Interviewer: The target is the copper chaperone CopZ from Bacillota: MKETTIKVQGMTCQHCVKAVSGALIKLPGVKDAQVNLEKGEVTVSYHDGLVNVQAMKDAIEGQGYDLG

The starting nanobody, numbered sequentially along its chain, is: QVQLQESGGGLVQAGGSLRLSCAASGRIDSYKLMGWYRQAPGKEREFVATILGQYYTTYADSVKGRFTISRDNAKNTVYLQMNSLKPEDTAVYYCAAGRRRRGGGNYEGESYFDYWGQGTQVTVSS

Co-folded model of the target and the binder:
């Protein structure tokens, strides 16, 4: 079980939080996704054998948010 | 500004496989969304598959489990691996390039795509 924190630009409300966390939770291997709206970050707990960080980044970008 | 060139089409027997390629060139940096559509004679063009980035993929229900979209960023090329082909898969296959949008979704609509290739014919005989 690993954890990573990804910076996400443009999250301004709880709808944004649900979109980002929902997309991450659907990925096989993601156990939890906690958004810190004030910092613009999401912390993801995951099994590194089932999912990689790039797949998480692609899913977040797929919701329309830039990273970093 | 973006040019898309499909290849890999042809004639194949039912149950067979083909791999389509779509080479992209030009100002492609902001076009992270790529897709495949197809059009059979007398029908409207329909969604087949999309990919955003490396791993964010969506498939039409009719091709799930048989078709796989992928990309090679070093070659700026998107692929469609088509297995277990059926006569119903006979169509001209089009590659498309577009941009993601806020609220994203599964990117099945043609309005997400700004550039289209000229198409490659796939014919599946029984």
């Amino acid at each position: 079980m690993k954890e990573t924190t990804i910076k996400v630009q443009g999250m301004t409300c709880q709808h944004c939080v649900k979109a980002v966390s929902g997309a991450l939770i659907k990925l096989p291997g993601v156990k939890d996704a906690q958004v810190n709206l004030e910092k613009g970050e999401v912390t993801v707990s995951y099994h590194d054998g089932l999912v990689n960080v790039q797949a998480m980044k692609d899913a977040i970008e797929g919701q329309g948010y830039d990273l970093g | 500004q973006v040019q898309l060139q499909e290849s890999g089409g042809g004639l194949v027997q039912a149950g067979g496989s083909l791999r389509l390629s779509c080479a992209a060139s030009g100002r492609i940096d902001s076009y992270k969304l790529m897709g495949w559509y197809r059009q059979a004679p007398g029908k409207e063009r329909e969604f087949v598959a999309t990919i955003l980035g490396q791993y964010y993929t969506t498939y039409a229900d009719s091709v799930k489990g048989r078709f796989t979209i992928s990309r090679d960023n070093a070659k700026n090329t998107v692929y469609l691996q088509m297995n277990s082909l059926k006569p119903e898969d006979t169509a001209v296959y089009y590659c498309a390039a577009g941009r993601r949008r806020r609220g994203g979704g599964n990117y099945e609509g043609e309005s997400y795509f700004d550039y289209w290739g000229q198409g490659t014919q796939v014919t599946v005989s029984s």

Designer: Nothing here is measured; all structures and effects on binding are a model's predictions.

Interviewer: Does Tyr55→Arg, in the binder's CDR2, compromise binding relative to the starting design?

Designer: Yes, it is predicted to. The tyrosine rests against the target's helical Gln54 and Ala55, while its backbone hydrogen-bonds to target Asp58. With arginine, the model finds no reliable placement for the binder. A flexible, charged chain may be a poor substitute for a ring here, even near an acidic residue. The starting design remains the current lead.

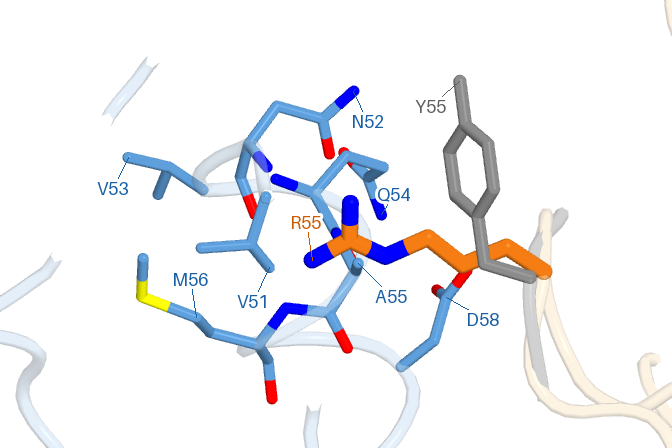
Tyr55→Arg is overlaid on the earlier pose, with the old side chain gray, the new one orange and target residues, including Gln54, Ala55 and Asp58, blue. Only one of the repeated predictions is pictured each time, with dashes for its possible hydrogen bonds; some don't hold up in repeat predictions, and the text doesn't count them.

Interviewer: Would Met34→Ala/Phe113→Tyr, in CDR1 and CDR3 respectively, help or hurt the interaction?

Designer: It is predicted to help, and this candidate becomes the current lead. Neither position touches the target steadily, before or after. Binder Arg100 actually loses hydrogen bonds to the backbones of target Glu61 and Tyr65, and binder Arg102 stops leaning on that tyrosine. The contacts don't explain the gain, and neither swap can be credited alone.

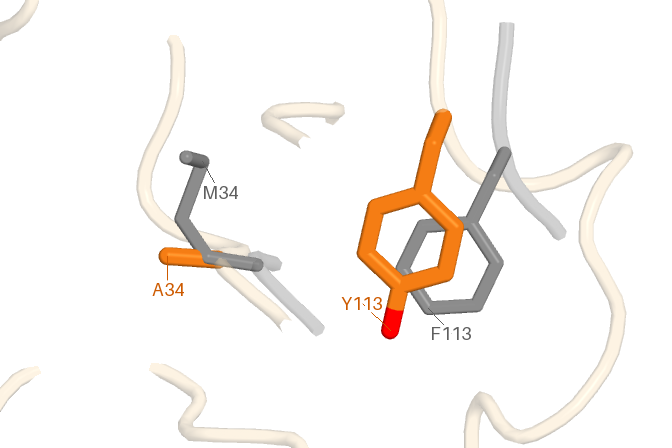
Met34→Ala/Phe113→Tyr is shown, with no target residue close enough to draw.

Interviewer: Could you say whether Tyr56→Pro, in CDR2, is a favourable change?

Designer: No, the prediction is strongly unfavourable. The tyrosine lies across Asp58, Ala59 and Gly62 of the target helix, whereas the proline candidate has no dependable pose. Proline removes the broad ring and restricts the backbone, and either could be responsible.

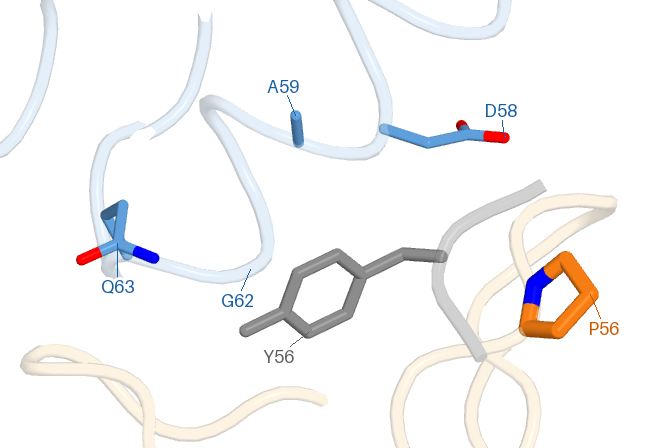
Tyr56→Pro is overlaid on the earlier pose beside target Asp58, Ala59, Gly62 and Gln63.

Interviewer: True or false: compared with the current lead, Gly53→Tyr in CDR2 changes binding very little.

Designer: False; modelled binding deteriorates. The glycine only grazes target Asp58, and how the new candidate docks is uncertain. Perhaps there is little room for a ring, or the loop needs a backbone shape that glycine adopts more easily.

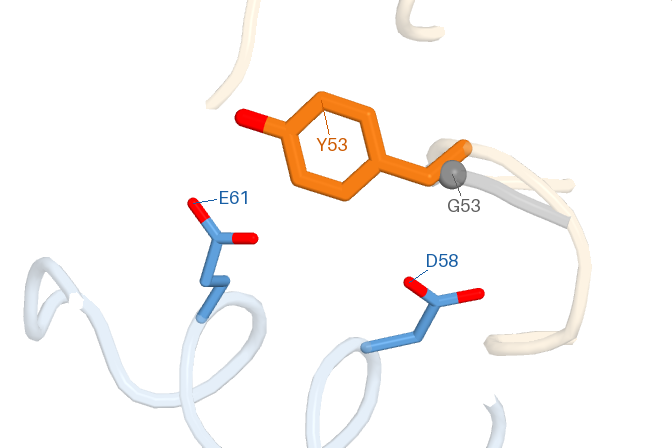
Gly53→Tyr is shown with target Asp58 and Glu61.

Interviewer: Does binding rise after Arg101→Tyr, in CDR3?

Designer: No, it is expected to fall. The arginine makes only glancing contact with target Gly64, and the candidate cannot be placed with confidence, so contacts explain little. Removing a positive charge near an acidic surface might contribute.

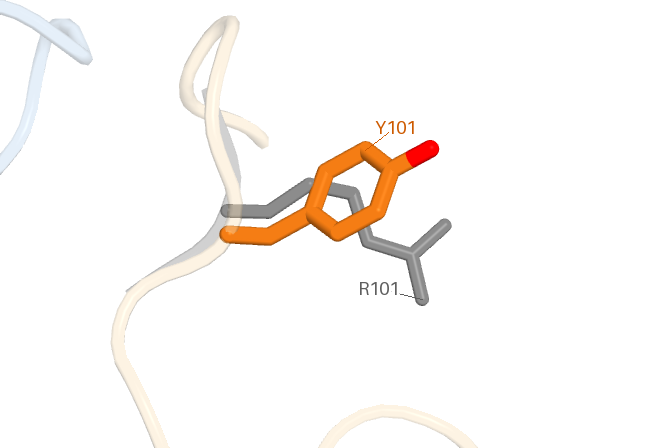
Arg101→Tyr is shown, with no target residue within drawing range.

Interviewer: Does Gly104→Thr, also in CDR3, compromise binding relative to the current lead?

Designer: No, the predictions roughly match. This position's backbone hydrogen bond moves from the backbone of target Gln63 to that of Gly64, which binder Gly103 now also bonds. Meanwhile, binder Arg100 and Tyr107 lose their bonds to the target backbone at Gly64 and Gly62, respectively. The gains and losses may cancel, and the swap is not kept.

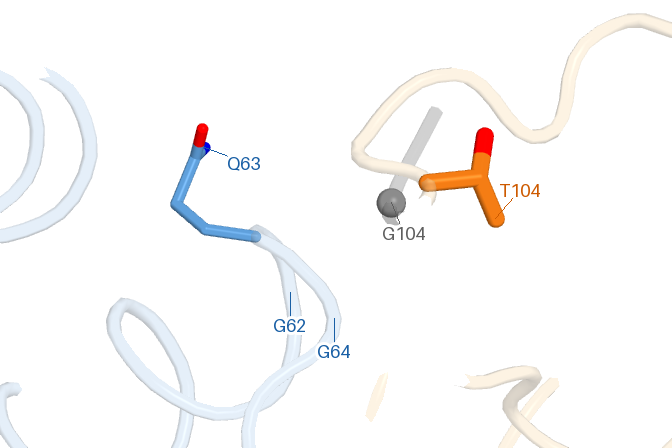
Gly104→Thr is shown with target Gly62, Gln63 and Gly64.

Interviewer: Would Tyr55→His, in CDR2, help or hurt?

Designer: It would hurt badly, according to the model. In the current lead, this tyrosine nestles against target Asn52, Gln54, Ala55 and Asp58, hydrogen-bonding to Asn52 and, through its backbone, to Asp58. Histidine yields no trustworthy pose. Taken with the arginine result, this suggests that the patch prefers tyrosine's larger ring and the reach of its hydroxyl.

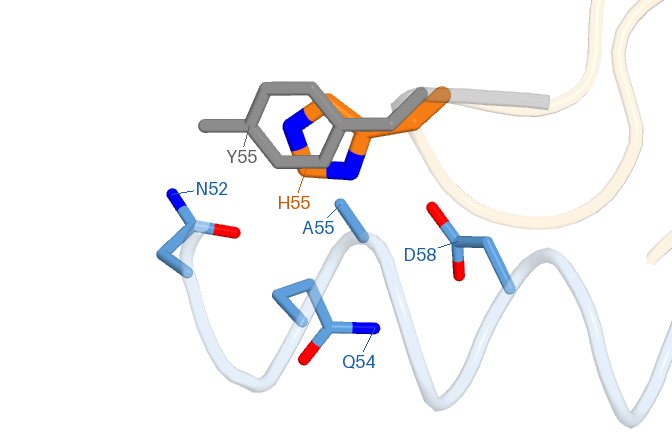
Tyr55→His is shown with target Asn52, Gln54, Ala55 and Asp58.

Interviewer: Is Arg100→Tyr, in CDR3, a favourable swap?

Designer: No, it is computed to be unfavourable. The arginine lies against target Glu61, hydrogen-bonds to the backbone of Gly64 and forms a salt bridge with Asp66. The new arrangement is unresolved, but neutral tyrosine cannot supply that charge pairing, which probably matters.

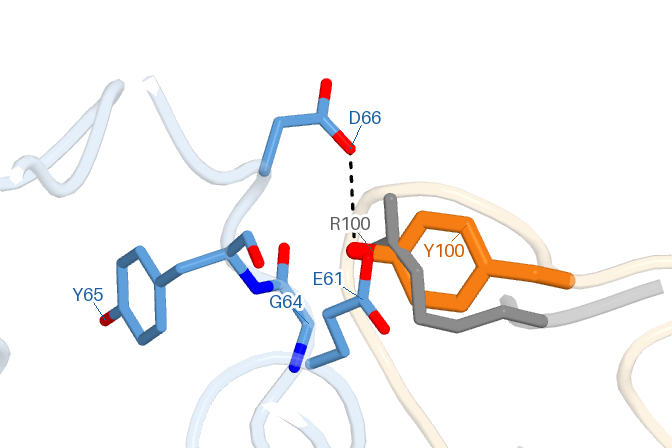
Arg100→Tyr is shown with target Glu61, Gly64, Tyr65 and Asp66.

Interviewer: True or false: Leu52→Asn, in the binder's CDR2, makes little difference.

Designer: False; predicted binding deteriorates sharply. Leucine presses against target Glu61, and with asparagine the model settles on no convincing complex. Glutamate has a nonpolar stretch below its charged tip, which may suit leucine better than a polar amide.

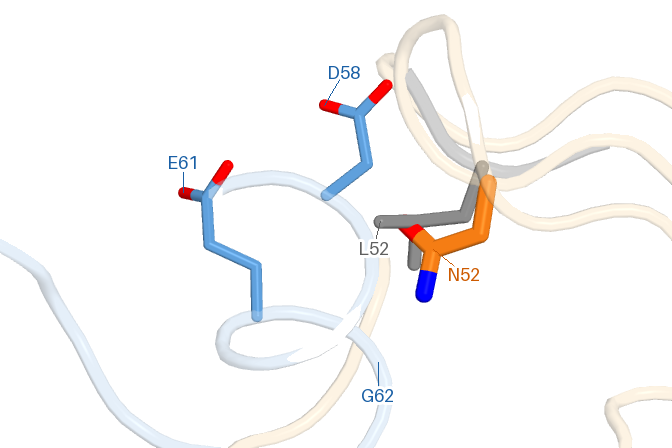
Leu52→Asn is overlaid on the earlier pose beside target Asp58, Glu61 and Gly62.

Interviewer: Tell me whether binding rises after Tyr55→Glu/Tyr56→Phe, both in CDR2.

Designer: No, it falls steeply in the prediction. Together these tyrosines cover target Asn52, Gln54, Ala55, Asp58, Ala59 and Gly62; their replacements cannot be located reliably. Glutamate could be repelled by target Asp58, and phenylalanine lacks a hydroxyl, but the two effects cannot be separated.

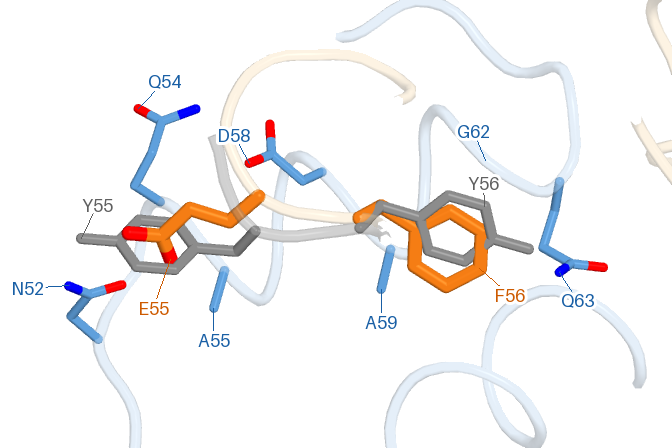
Tyr55→Glu/Tyr56→Phe is shown with target residues including Asn52, Ala55, Asp58 and Gly62.

Interviewer: Does Ser111→Tyr, in CDR3, compromise binding?

Designer: Yes, modelled binding is weaker. The serine has no lasting contact with the target, and the candidate's docking is in doubt, so the contacts offer no explanation. The extra bulk might disturb the loop's shape.

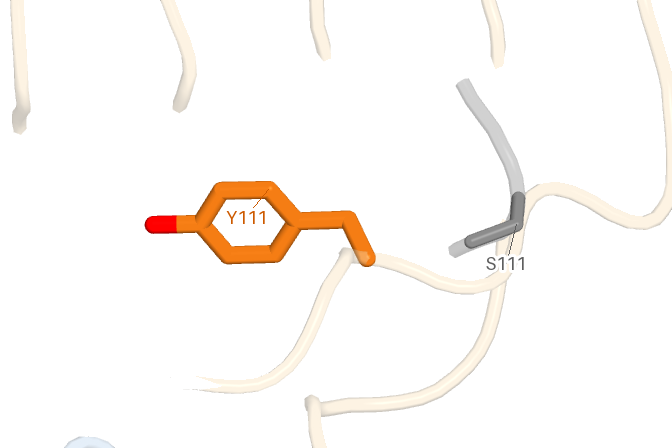
Ser111→Tyr is overlaid on the earlier pose, with no target residue near enough to draw.

Interviewer: Would Lys32→Tyr/Tyr56→Ser, in CDR1 and CDR2, help or hurt?

Designer: It is predicted to hurt a great deal. The lysine forms a salt bridge with target Glu61, and binder Tyr56 covers target Asp58, Ala59 and Gly62. No credible pose emerges for the candidate. Giving up both a charge and a ring against the helix is a plausible cause, though each swap's share is unknown.

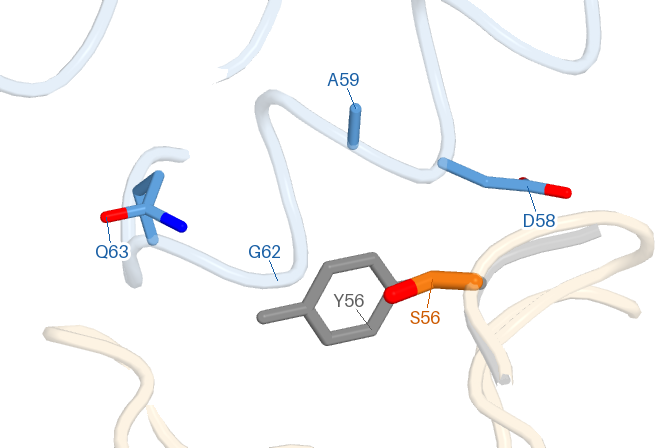
Tyr56→Ser is overlaid on the earlier pose beside target Asp58, Ala59, Gly62 and Gln63.

Interviewer: Could you say whether Gly105→Thr, in CDR3, is favourable?

Designer: Yes, the model favours it, and it joins Ala34 and Tyr113 in the current lead. Glycine merely brushes target Gly62, while threonine settles against target Gln63. Binder Arg100 and Gly103 gain hydrogen bonds to the target backbone at Glu61 and Gly64, respectively. In exchange, binder Tyr55 loses its packing against target Asp58, and binder Tyr107 its bond to target Gly62. The added side-chain contact may help tip the balance.

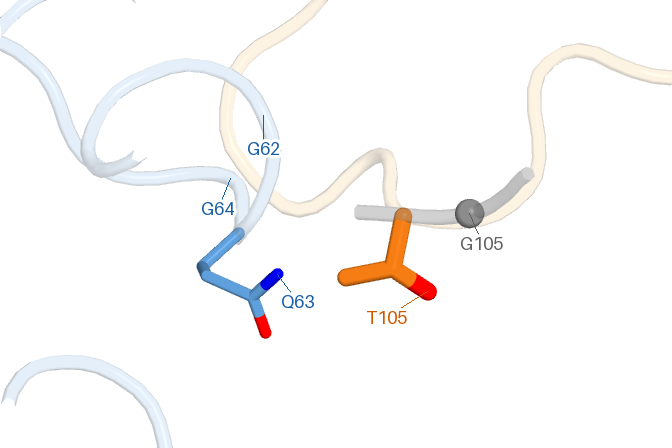
Gly105→Thr is shown with target Gly62, Gln63 and Gly64.

Interviewer: True or false: Gly104→Val, next door in CDR3, changes binding very little.

Designer: False; predicted binding improves greatly, making this the current lead. Glycine's backbone hydrogen bond to target Gly64 gives way to faint contact with Gly62 and Gly64, and binder Arg100 loses its bond to the backbone of target Glu61. Those changes don't explain the gain. Valine might steady the loop, but similarly branched threonine makes little difference in the earlier lead, so valine's nonpolar character or the neighbouring Thr105 may matter.

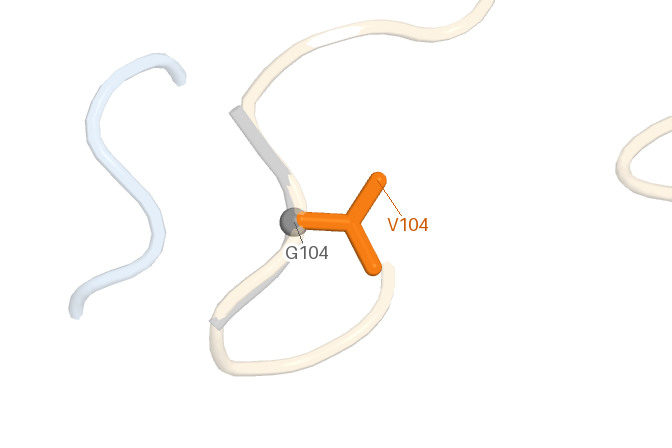
Gly104→Val is shown, with no target residue close enough to draw.

Interviewer: Does binding rise after Leu52→Asn/Arg102→Lys, in CDR2 and CDR3?

Designer: No, it is computed to fall a long way. The leucine sits against target Glu61 and the arginine forms a salt bridge with target Asp66; the candidate has no well-defined pose. Leu52→Asn alone is very damaging in an earlier lead and could account for this, so lysine's own effect remains unknown.

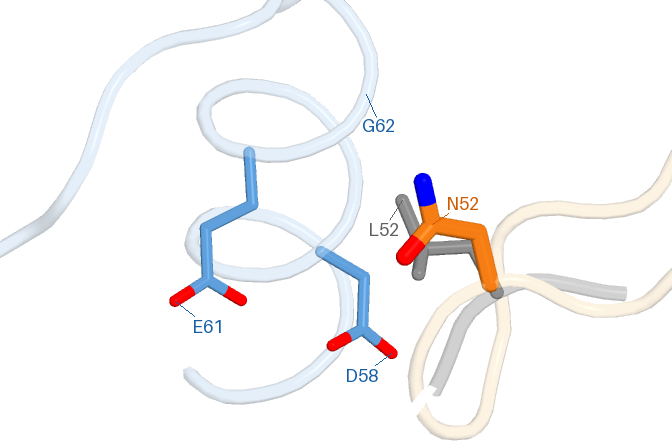
Leu52→Asn is shown with target Asp58, Glu61 and Gly62.

Interviewer: Does Tyr56→Phe/Arg100→Leu, in CDR2 and CDR3, compromise binding?

Designer: Yes, severely, the model predicts. Besides covering the helix, binder Tyr56 now hydrogen-bonds to target Gln63, while binder Arg100 forms salt bridges with target Glu61 and Asp66. The candidate's placement is unclear, but phenylalanine lacks the hydroxyl and leucine the charge. Either loss, or both, could be the cause.

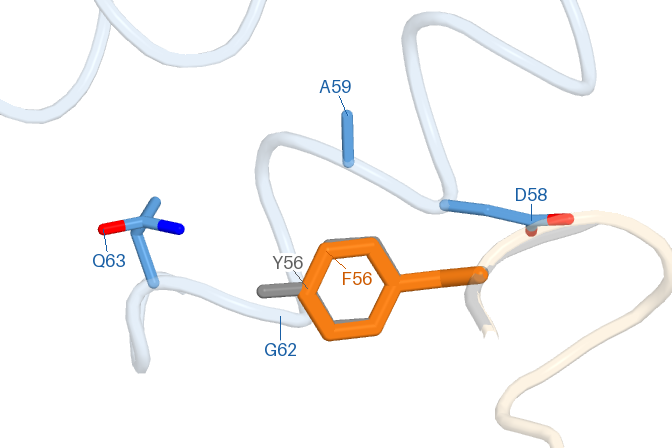
Tyr56→Phe is shown with target Asp58, Ala59, Gly62 and Gln63.

Interviewer: Would Thr105→Ser, in CDR3, help or hurt?

Designer: It is expected to hurt, so threonine stays. Both side chains rest against target Gln63, and that contact alone doesn't distinguish them. Since threonine also outperforms glycine, its methyl group may give a snugger fit or a less mobile loop.

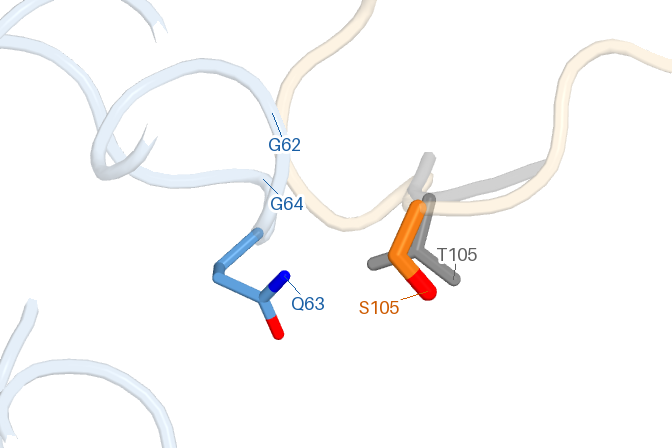
Thr105→Ser is shown with target Gly62, Gln63 and Gly64.

Interviewer: Which design comes out best overall?

Designer: The one carrying Met34→Ala/Gly104→Val/Gly105→Thr/Phe113→Tyr. It is predicted to bind far better than the start, with moderate confidence in the modelled interface. Its sequence is: QVQLQESGGGLVQAGGSLRLSCAASGRIDSYKLAGWYRQAPGKEREFVATILGQYYTTYADSVKGRFTISRDNAKNTVYLQMNSLKPEDTAVYYCAAGRRRRGVTNYEGESYYDYWGQGTQVTVSS

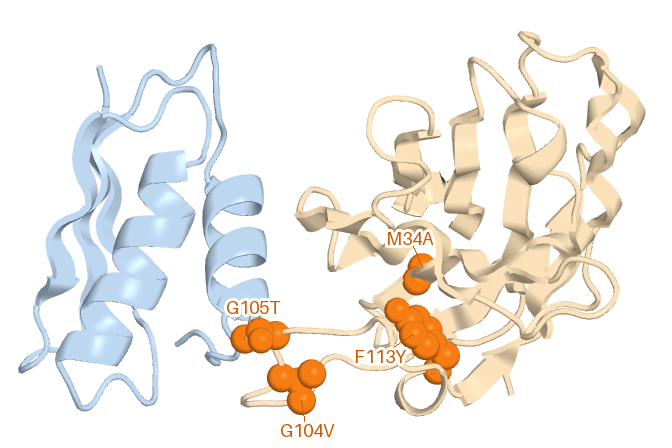
The whole final complex is shown with the target pale blue, the binder pale orange and the side chains that differ from the start as orange spheres.

Interviewer: What does this target want from a binder?

Designer: The predictions favour positive charges facing its acidic residues: binder Lys32 and Arg100 pair with target Glu61, and binder Arg100 and Arg102 with target Asp66. Along the helix, they favour a nonpolar leucine at binder position 52 and tyrosines at 55 and 56, which offer broad rings and hydrogen bonds to target Asn52 and Gln63. The binder's backbone contributes too, bonding from positions 54 and 55 to target Asp58 and from 103 to target Gly64.

In CDR3, they favour valine at 104, although it hardly meets the target, and threonine at 105 against target Gln63. Binder Ala34 and Tyr113 are supported only as a pair. They argue against replacing the tyrosines at binder positions 55 and 56, putting a polar amide at 52, trimming 105 to serine, or introducing tyrosine at 53, 100, 101 or 111.